# Design review: a nanobody against an Acidobacteriota antibiotic biosynthesis monooxygenase

The starting design is a 122-residue nanobody that sits against a mostly helical surface of an antibiotic biosynthesis monooxygenase from Acidobacteriota. All structures and binding changes here come from computational prediction, and none has been measured in the lab. Residues are numbered sequentially along each chain, not by an antibody scheme.

Target: MAKMVLGVVARILAKPGRVVVVREGLTALLAPTRREPGCVTYQLMQNAQDPSDFTFYEQWTDAAALDAHSQSAHIAAAFSQLGDHLAAPPAVRRYSYIQP

Starting design: QVQLVESGGGSVQPGESLRLSCQASGRNFWLYDMAWYRQAPGKQRELVARISFLGSERYGDSAWGRFTISRDNTRNTVYLQMTSLNVEDTAVYYCNGKRPSGPSPSERDNYWGRGTQVTVSS

In silico complex, binder last:
């Protein structure tokens, strides 16, 4: 049986003057996250017209993998350090892929 | 420091719905993993539902398929939508918040509300 991957889009907005520290903190998540069981895709993008606006594009094999990621030490540490540099709480949305 | 205040409890008949709310105060609510637990008289406190700060949801066996947890980080609020309630759902429902602090959350970063009573009876 084929399992459908879960899609995730997470928007992270840096405060004015905090773009570099936020970008560095978010970039540091890439390698450890990509090593997690069940991580299919984990990409960080910066809005071409607003450098304070970052987006993670993610795919996970199932909800359990995503749950483990959300509770991982590297995620907890990163967002604990980033908390005061963000203009708003992260906006996280989950998606099921639509099959034709 | 985080303070949690539950509301929305009450008495309902079997088959009805209730929505519980948990209002959080304190800095950086969005960094907390949030949960609902419940405790019936003479029973141990049990997990009902949890939602991570990234939105990952988990449900206890008794809640699966009937209850939905959600959070609104702009309003510092966590919700539990309960449907198809039965008499076994009668309990005090507690809001819980755990601070993800580096290598592990400590006991001092684990906050509880005072609870809200849900009673399901004919």
């Amino acid at each position: 049986m084929a399992k459908m991957v879960l899609g995730v889009v997470a928007r992270i907005l840096a405060k004015p003057g905090r773009v570099v520290v936020v970008r560095e903190g978010l970039t540091a998540l890439l390698a450890p996250t990509r090593r997690e069981p069940g991580c299919v895709t984990y990409q960080l993008m910066q809005n071409a017209q607003d450098p304070s606006d970052f987006t993670f594009y993610e795919q996970w094999t199932d909800a359990a993998a995503l749950d483990a990621h959300s509770q991982s030490a590297h995620i907890a540490a990163a967002f604990s350090q980033l908390g005061d540099h963000l203009a708003a709480p992260p906006a996280v949305r989950r998606y099921s892929y639509i099959q034709p | 420091q985080v303070q949690l205040v539950e509301s929305g409890g009450g008495s309902v008949q079997p088959g009805e719905s209730l929505r519980l709310s948990c209002q959080a105060s304190g800095r950086n609510f969005w960094l907390y993993d949030m949960a609902w637990y419940r405790q019936a008289p003479g029973k141990q406190r049990e997990l009902v539902a949890r939602i991570s700060f990234l939105g990952s949801e988990r449900y206890g066996d008794s809640a699966w398929g009937r209850f939905t947890i959600s959070r609104d980080n702009t309003r510092n609020t966590v919700y539990l939508q309960m449907t198809s309630l039965n008499v076994e759902d009668t309990a005090v429902y507690y809001c819980n918040g755990k601070r993800p602090s580096g290598p592990s959350p400590s006991e001092r970063d684990n906050y509880w509300g005072r609870g809200t009573q849900v009673t399901v009876s004919s």

All three binding loops take part. In CDR1, W30 lies across target F79, G83, L86, P89 and P90, L31 also meets target F79, and R27 forms a salt bridge with target D84. In CDR2, F53 rests on target I75 and F79, S52 and L54 engage target S70, and S56 and R58 hold target D67. CDR3 places P100 against target A76, while framework residue N73 touches target P89.

Each step edits the binder and is compared with the baseline, meaning the best design so far.

## Step 1: P100V

As long as P100V is included, the binder is predicted to outbind the starting design. Valine keeps proline's contact with target A76 and adds a backbone hydrogen bond to target S80, while binder N73 leaves target P89. Replacing proline frees a backbone NH and loosens the loop's geometry, which may let CDR3 settle against the helix. The edit carries forward.

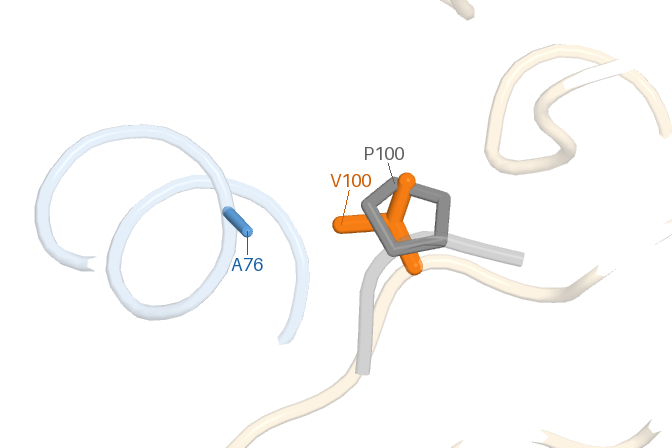
P100V beside target A76, with the old side chain in gray, the new one in orange and the target in blue. Throughout, dashed lines are the polar contacts of just the one model drawn; the text follows the consensus of the predictions, so the two can differ.

## Step 2: D33N

As a result of D33N in CDR1, predicted affinity increases. Aspartate has no stable partner, whereas asparagine grazes target Q71. Binder S52 and the L54 backbone gain hydrogen bonds to target S70 and R94 respectively, while binder R99 and V100 lose theirs to target S80. With so light a direct contact, the benefit of removing the charge may be indirect. N33 joins the baseline.

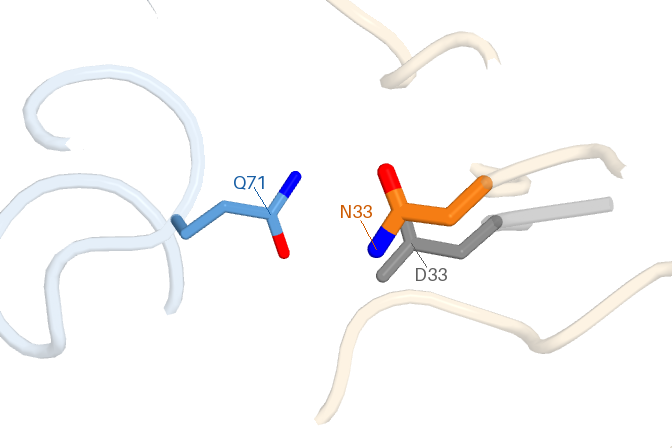
D33N next to target Q71.

## Step 3: F53Y, S56N, R58E and S101T

With F53Y, S56N, R58E and S101T in place, predicted binding falls sharply. The variant cannot be placed reliably, so only the old contacts offer clues. Binder R58 pairs with target D67, which glutamate would probably repel, and binder F53 and S56 also hold interface contacts. No single edit can be blamed, and the baseline stands.

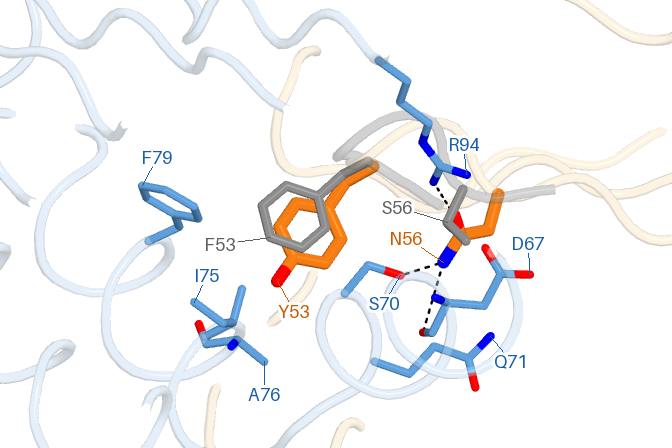
S56N and F53Y, with target residues including D67, S70, I75 and F79.

## Step 4: R50H

The predicted effect of R50H on binding, judged against the baseline, is a reduction. This CDR2 arginine forms a salt bridge with target D67, and histidine, shorter and usually neutral, makes no lasting contact. Binder S56 replaces S52 in bonding to target S70, and the binder L54 backbone releases target R94. The missing charge pair is the likeliest cause, and R50 stays.

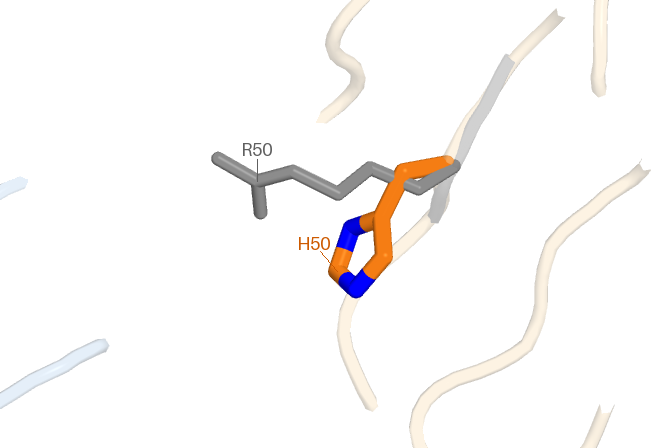
R50H, with the old binder laid onto the new pose and no target residue close enough to draw.

## Step 5: G55L

Variant G55L is predicted to preserve affinity. The CDR2 glycine only brushes target R94, while leucine reaches V92 on the same target strand. Binder L54 trades its backbone bond to target R94 for contact with target I75, and binder E57 forms a salt bridge with that arginine. These changes may offset one another, and the edit is not adopted here.

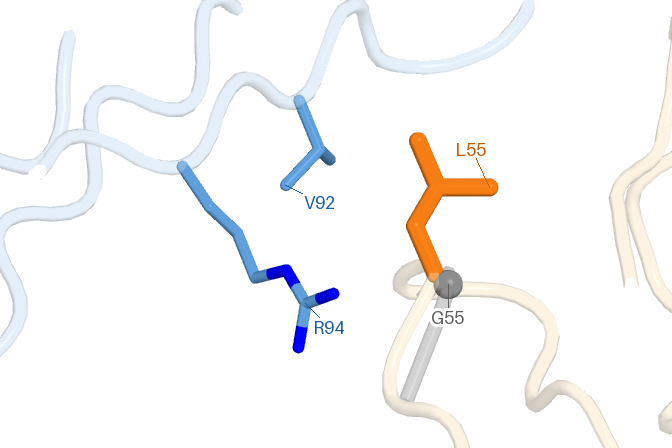
G55L beside target V92 and R94.

## Step 6: N28D, G55L, R58K and K98V

With N28D, G55L, R58K and K98V included, the binder is expected to track the baseline closely. Binder L55 again meets target V92, and binder positions 28 and 98 make no steady contact before or after. K58 only skims target D67, giving up arginine's salt bridge. That bridge may matter less than the one from binder R50, though the other edits could mask a cost. The baseline is unchanged.

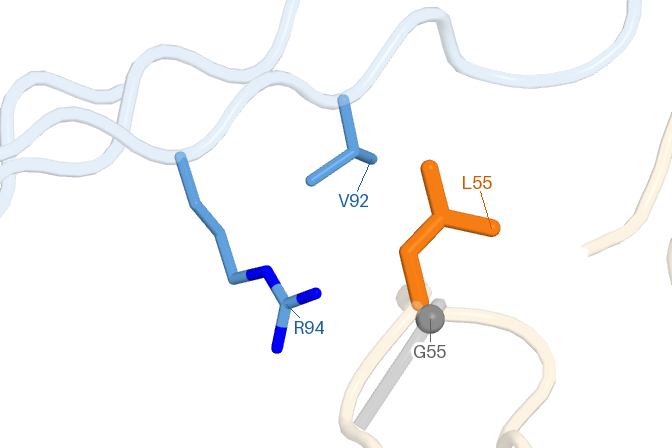
G55L within the combined variant, with target V92 and R94.

## Step 7: N33A

As a result of N33A, computed affinity decreases. Alanine gives up the light touch on target Q71, and the binder L54 backbone loses its bond to target R94. That bond also disappears in steps 5 and 6 at no net cost, so the contacts explain little. N33 remains.

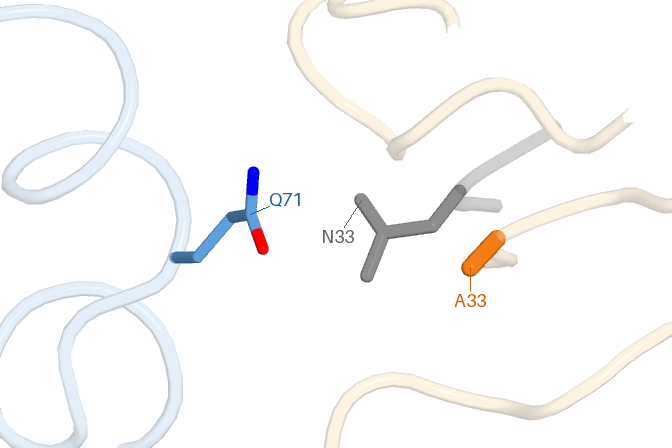
N33A near target Q71.

## Step 8: S52W, F53S, L54Q and P103Q

With S52W, F53S, L54Q and P103Q in place, modelled binding drops steeply, and no dependable pose emerges. In the baseline, binder S52 and L54 engage target S70, F53 covers target I75 and F79, and binder P103 has no steady partner. Adding bulk while removing hydrophobic side chains plausibly spoils the fit of CDR2, but the edits cannot be separated. None is kept.

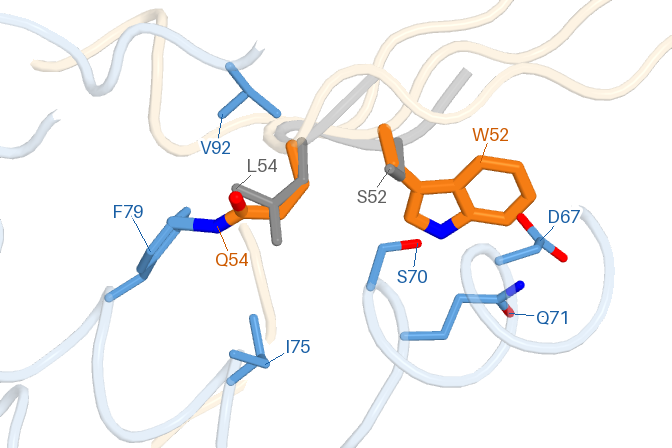
L54Q and S52W, with target residues including S70, Q71, I75 and V92.

## Step 9: G102A

Judged against the baseline, the predicted effect of G102A on binding is an improvement. This CDR3 position exchanges a backbone hydrogen bond to target S80 for packing against target A77. A methyl group suits that small nonpolar neighbor and may also steady the loop. A102 carries forward.

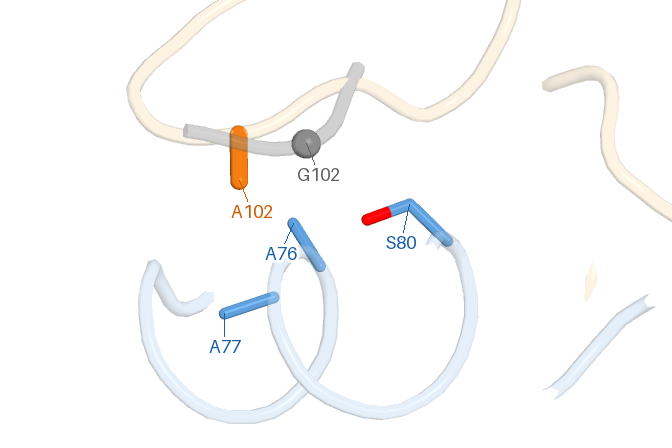
G102A alongside target A76, A77 and S80.

## Step 10: N33T

Variant N33T is predicted to lower affinity. The faint contact with target Q71 disappears, with no other contact changing. Threonine is also polar, so asparagine's reach or shape may matter more than polarity alone. The baseline keeps N33.

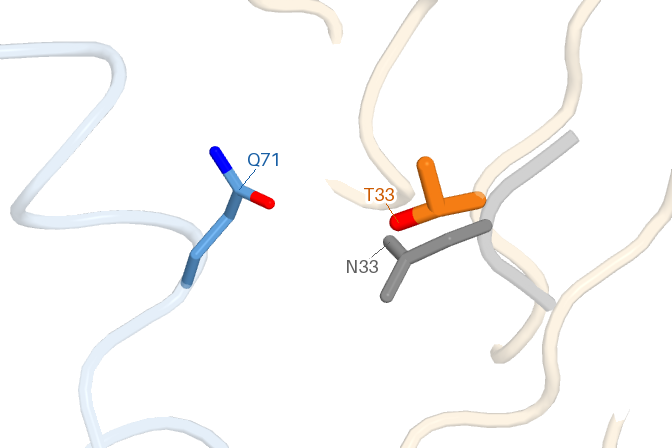
N33T near target Q71.

## Step 11: L54V

As long as it carries L54V, the binder is expected to fall far short of the baseline. Both side chains rest on target S70, and binder E57 even gains a salt bridge to target R94, so the contacts do not explain the loss. Shorter, beta-branched valine may fit this part of CDR2 poorly. L54 stays.

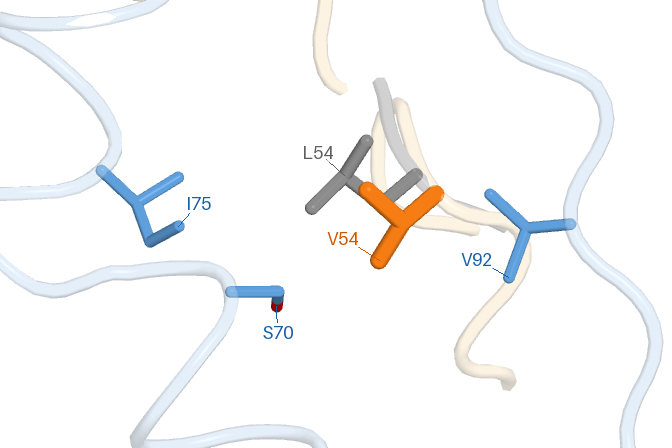
L54V with target S70, I75 and V92.

## Step 12: G55L, S56T, S101T and S104P

As a result of G55L, S56T, S101T and S104P together, predicted affinity increases. T56 keeps serine's hold on target D67, adding packing against target L66 and a hydrogen bond to target S70. Binder L55 and T101 touch the target only lightly, and P104 has no steady contact.

CDR3 also shifts: A102 swaps its contact with target A77 for a backbone bond to target S80, and P103 settles on target A73 and A77. This step alone cannot assign credit, and all four edits enter the baseline.

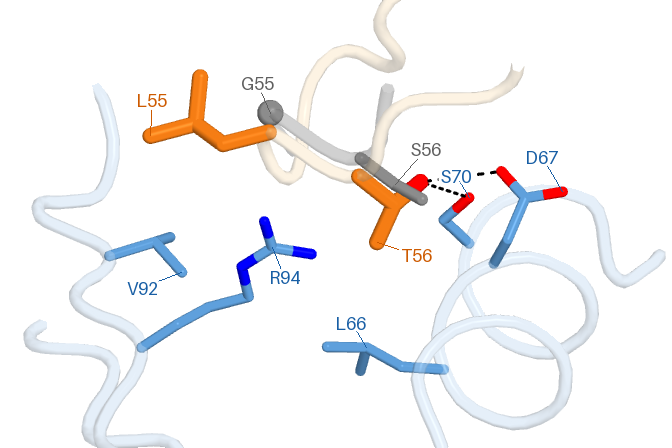
S56T and G55L with target L66, D67, S70, V92 and R94.

## Step 13: W30I

With W30I in place, predicted binding falls a long way. Tryptophan spans target F79, G83, L86, P89 and P90, where a helix gives way to a loop, but isoleucine reaches only P89. Hydrophobicity without the broad ring appears insufficient, and W30 is retained.

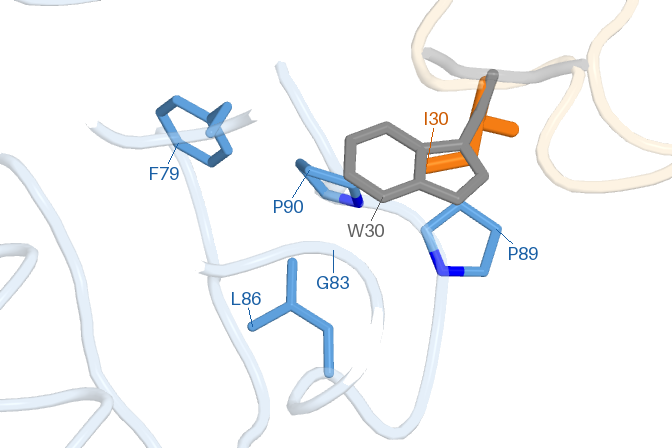
W30I with target F79, G83, L86, P89 and P90.

## Step 14: N33Q, R50H, S52R and P103S

The computed effect of N33Q, R50H, S52R and P103S on binding is a large reduction. Binder Q33, H50 and S103 all lose their positions' contacts, including the salt bridge to target D67. R52 lies against target S70 and Q71 without serine's hydrogen bond, and binder A102 moves from target S80 to A77. R50H is unfavorable alone and probably contributes. The set is dropped.

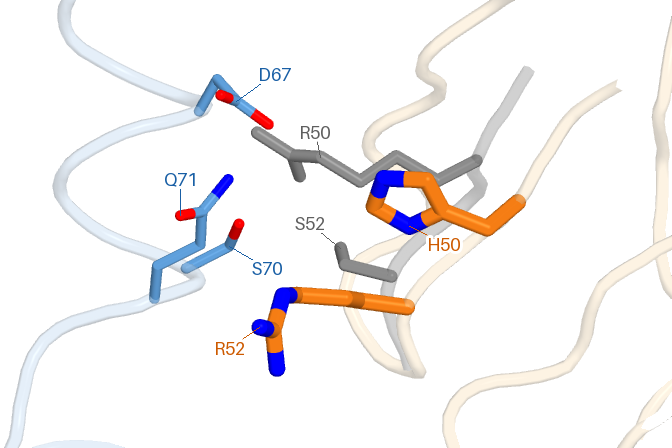
S52R and R50H with target D67, S70 and Q71.

## Step 15: N33Y

Variant N33Y is modelled as affinity-lowering. Tyrosine makes more direct contact than asparagine, leaning on target Q71 and bonding to the target S70 backbone, and binder E57 pairs with target R94. However, binder A102 and P103 lose target S80 and A77 respectively, suggesting that the large ring unsettles CDR3. N33 stays.

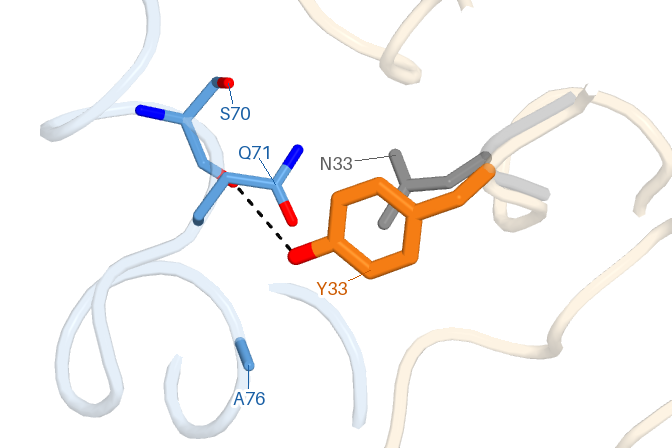
N33Y with target S70, Q71 and A76.

## Step 16: T56S

With T56S included, the binder is predicted to underperform the baseline. Serine keeps the contacts with target L66 and D67 but loses the hydrogen bond to target S70. This reversal isolates one edit from step 12 and supports a contribution from threonine, whose methyl group may orient the hydroxyl. T56 remains.

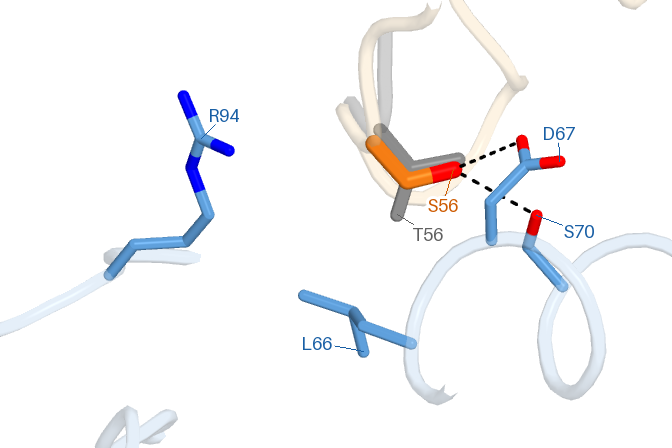
T56S with target L66, D67, S70 and R94.

## Step 17: W30K, R50L, L55Q and V100L

As a result of W30K, R50L, L55Q and V100L, predicted affinity decreases greatly, and the pose becomes uncertain. A charge replaces the ring covering the patch around target F79, and leucine cannot reproduce the salt bridge to target D67. Earlier single edits make both likely culprits, while the roles of binder Q55 and L100 are unknown. The baseline stands.

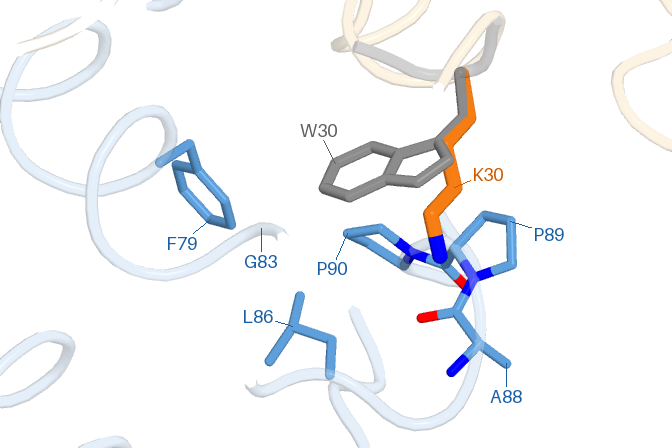
W30K, with the variant laid onto the earlier design's pose, near target F79, G83, L86, A88, P89 and P90.

## Step 18: N28L, N33K, F53Y and L54S

With N28L, N33K, F53Y and L54S in place, computed binding falls heavily. L28 meets target G83, K33 bonds to target Q71, and Y53 keeps phenylalanine's partners while adding target S70. S54, however, leaves target S70 and I75 for L66, and binder T56, A102 and P103 each lose an interaction. Losing L54 is a plausible cause given step 11, but it is not isolated. Nothing carries forward.

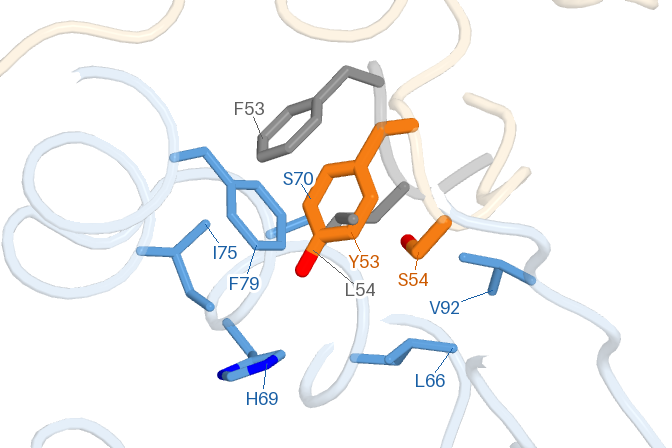
F53Y and L54S, with target residues including L66, S70, I75 and F79.

## Step 19: W30Y

The predicted effect of W30Y on binding is a reduction. Tyrosine keeps target P89 and P90 and bonds to the target G83 backbone, but loses target F79 and L86. The penalty is milder than with isoleucine, consistent with a smaller aromatic ring covering part of the patch. W30 stays.

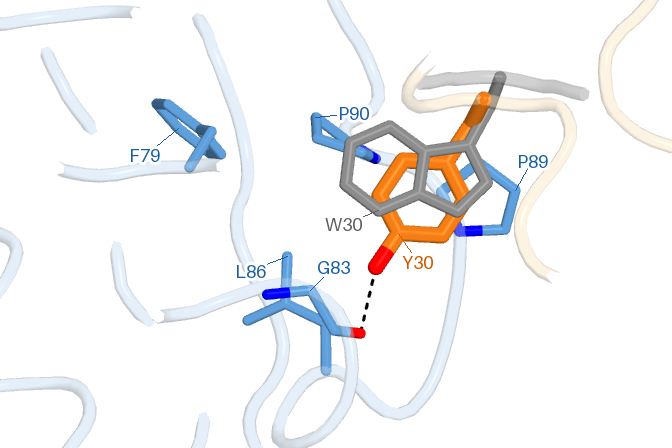
W30Y with target F79, G83, L86, P89 and P90.

## The final design and what this target wants

The best design is the one from step 12, carrying D33N, G55L, S56T, P100V, S101T, G102A and S104P. It is predicted to bind far better than the start, with a confidently modelled interface.

Final design: QVQLVESGGGSVQPGESLRLSCQASGRNFWLYNMAWYRQAPGKQRELVARISFLLTERYGDSAWGRFTISRDNTRNTVYLQMTSLNVEDTAVYYCNGKRVTAPPPSERDNYWGRGTQVTVSS

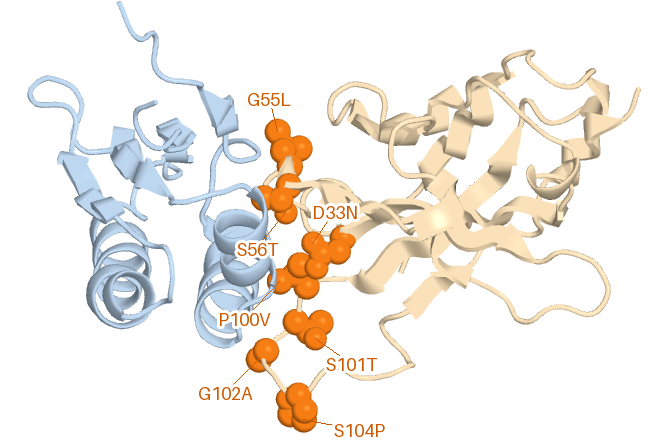
The final complex, with the target in pale blue, the binder in pale orange and side chains that differ from the start as orange spheres.

The predictions favor broad hydrophobic cover from target I75 and F79 across to the target's P89–P90 loop. That means tryptophan at binder position 30 and leucine at 54, where smaller replacements fare worse. Binder L31 and F53 share this surface, though neither is tested alone.

Around target D67 and S70, they favor positive charge and compact hydrogen bonding groups. Single edits support binder R50 and T56, while the case for S52 and R58 rests mainly on contacts. At binder position 33, asparagine is preferred to aspartate, alanine, threonine and tyrosine, for reasons the contacts leave unclear.

Along target A73, A76 and A77, they favor small nonpolar CDR3 side chains: V100 and A102, with P103 packing alongside. Binder position 55 accepts glycine or leucine, and T101 and P104 have no demonstrated benefit of their own.

The predictions argue against shrinking binder W30 or L54, removing the charge of R50, or replacing several of the main contact residues at once, even when the replacements make new contacts.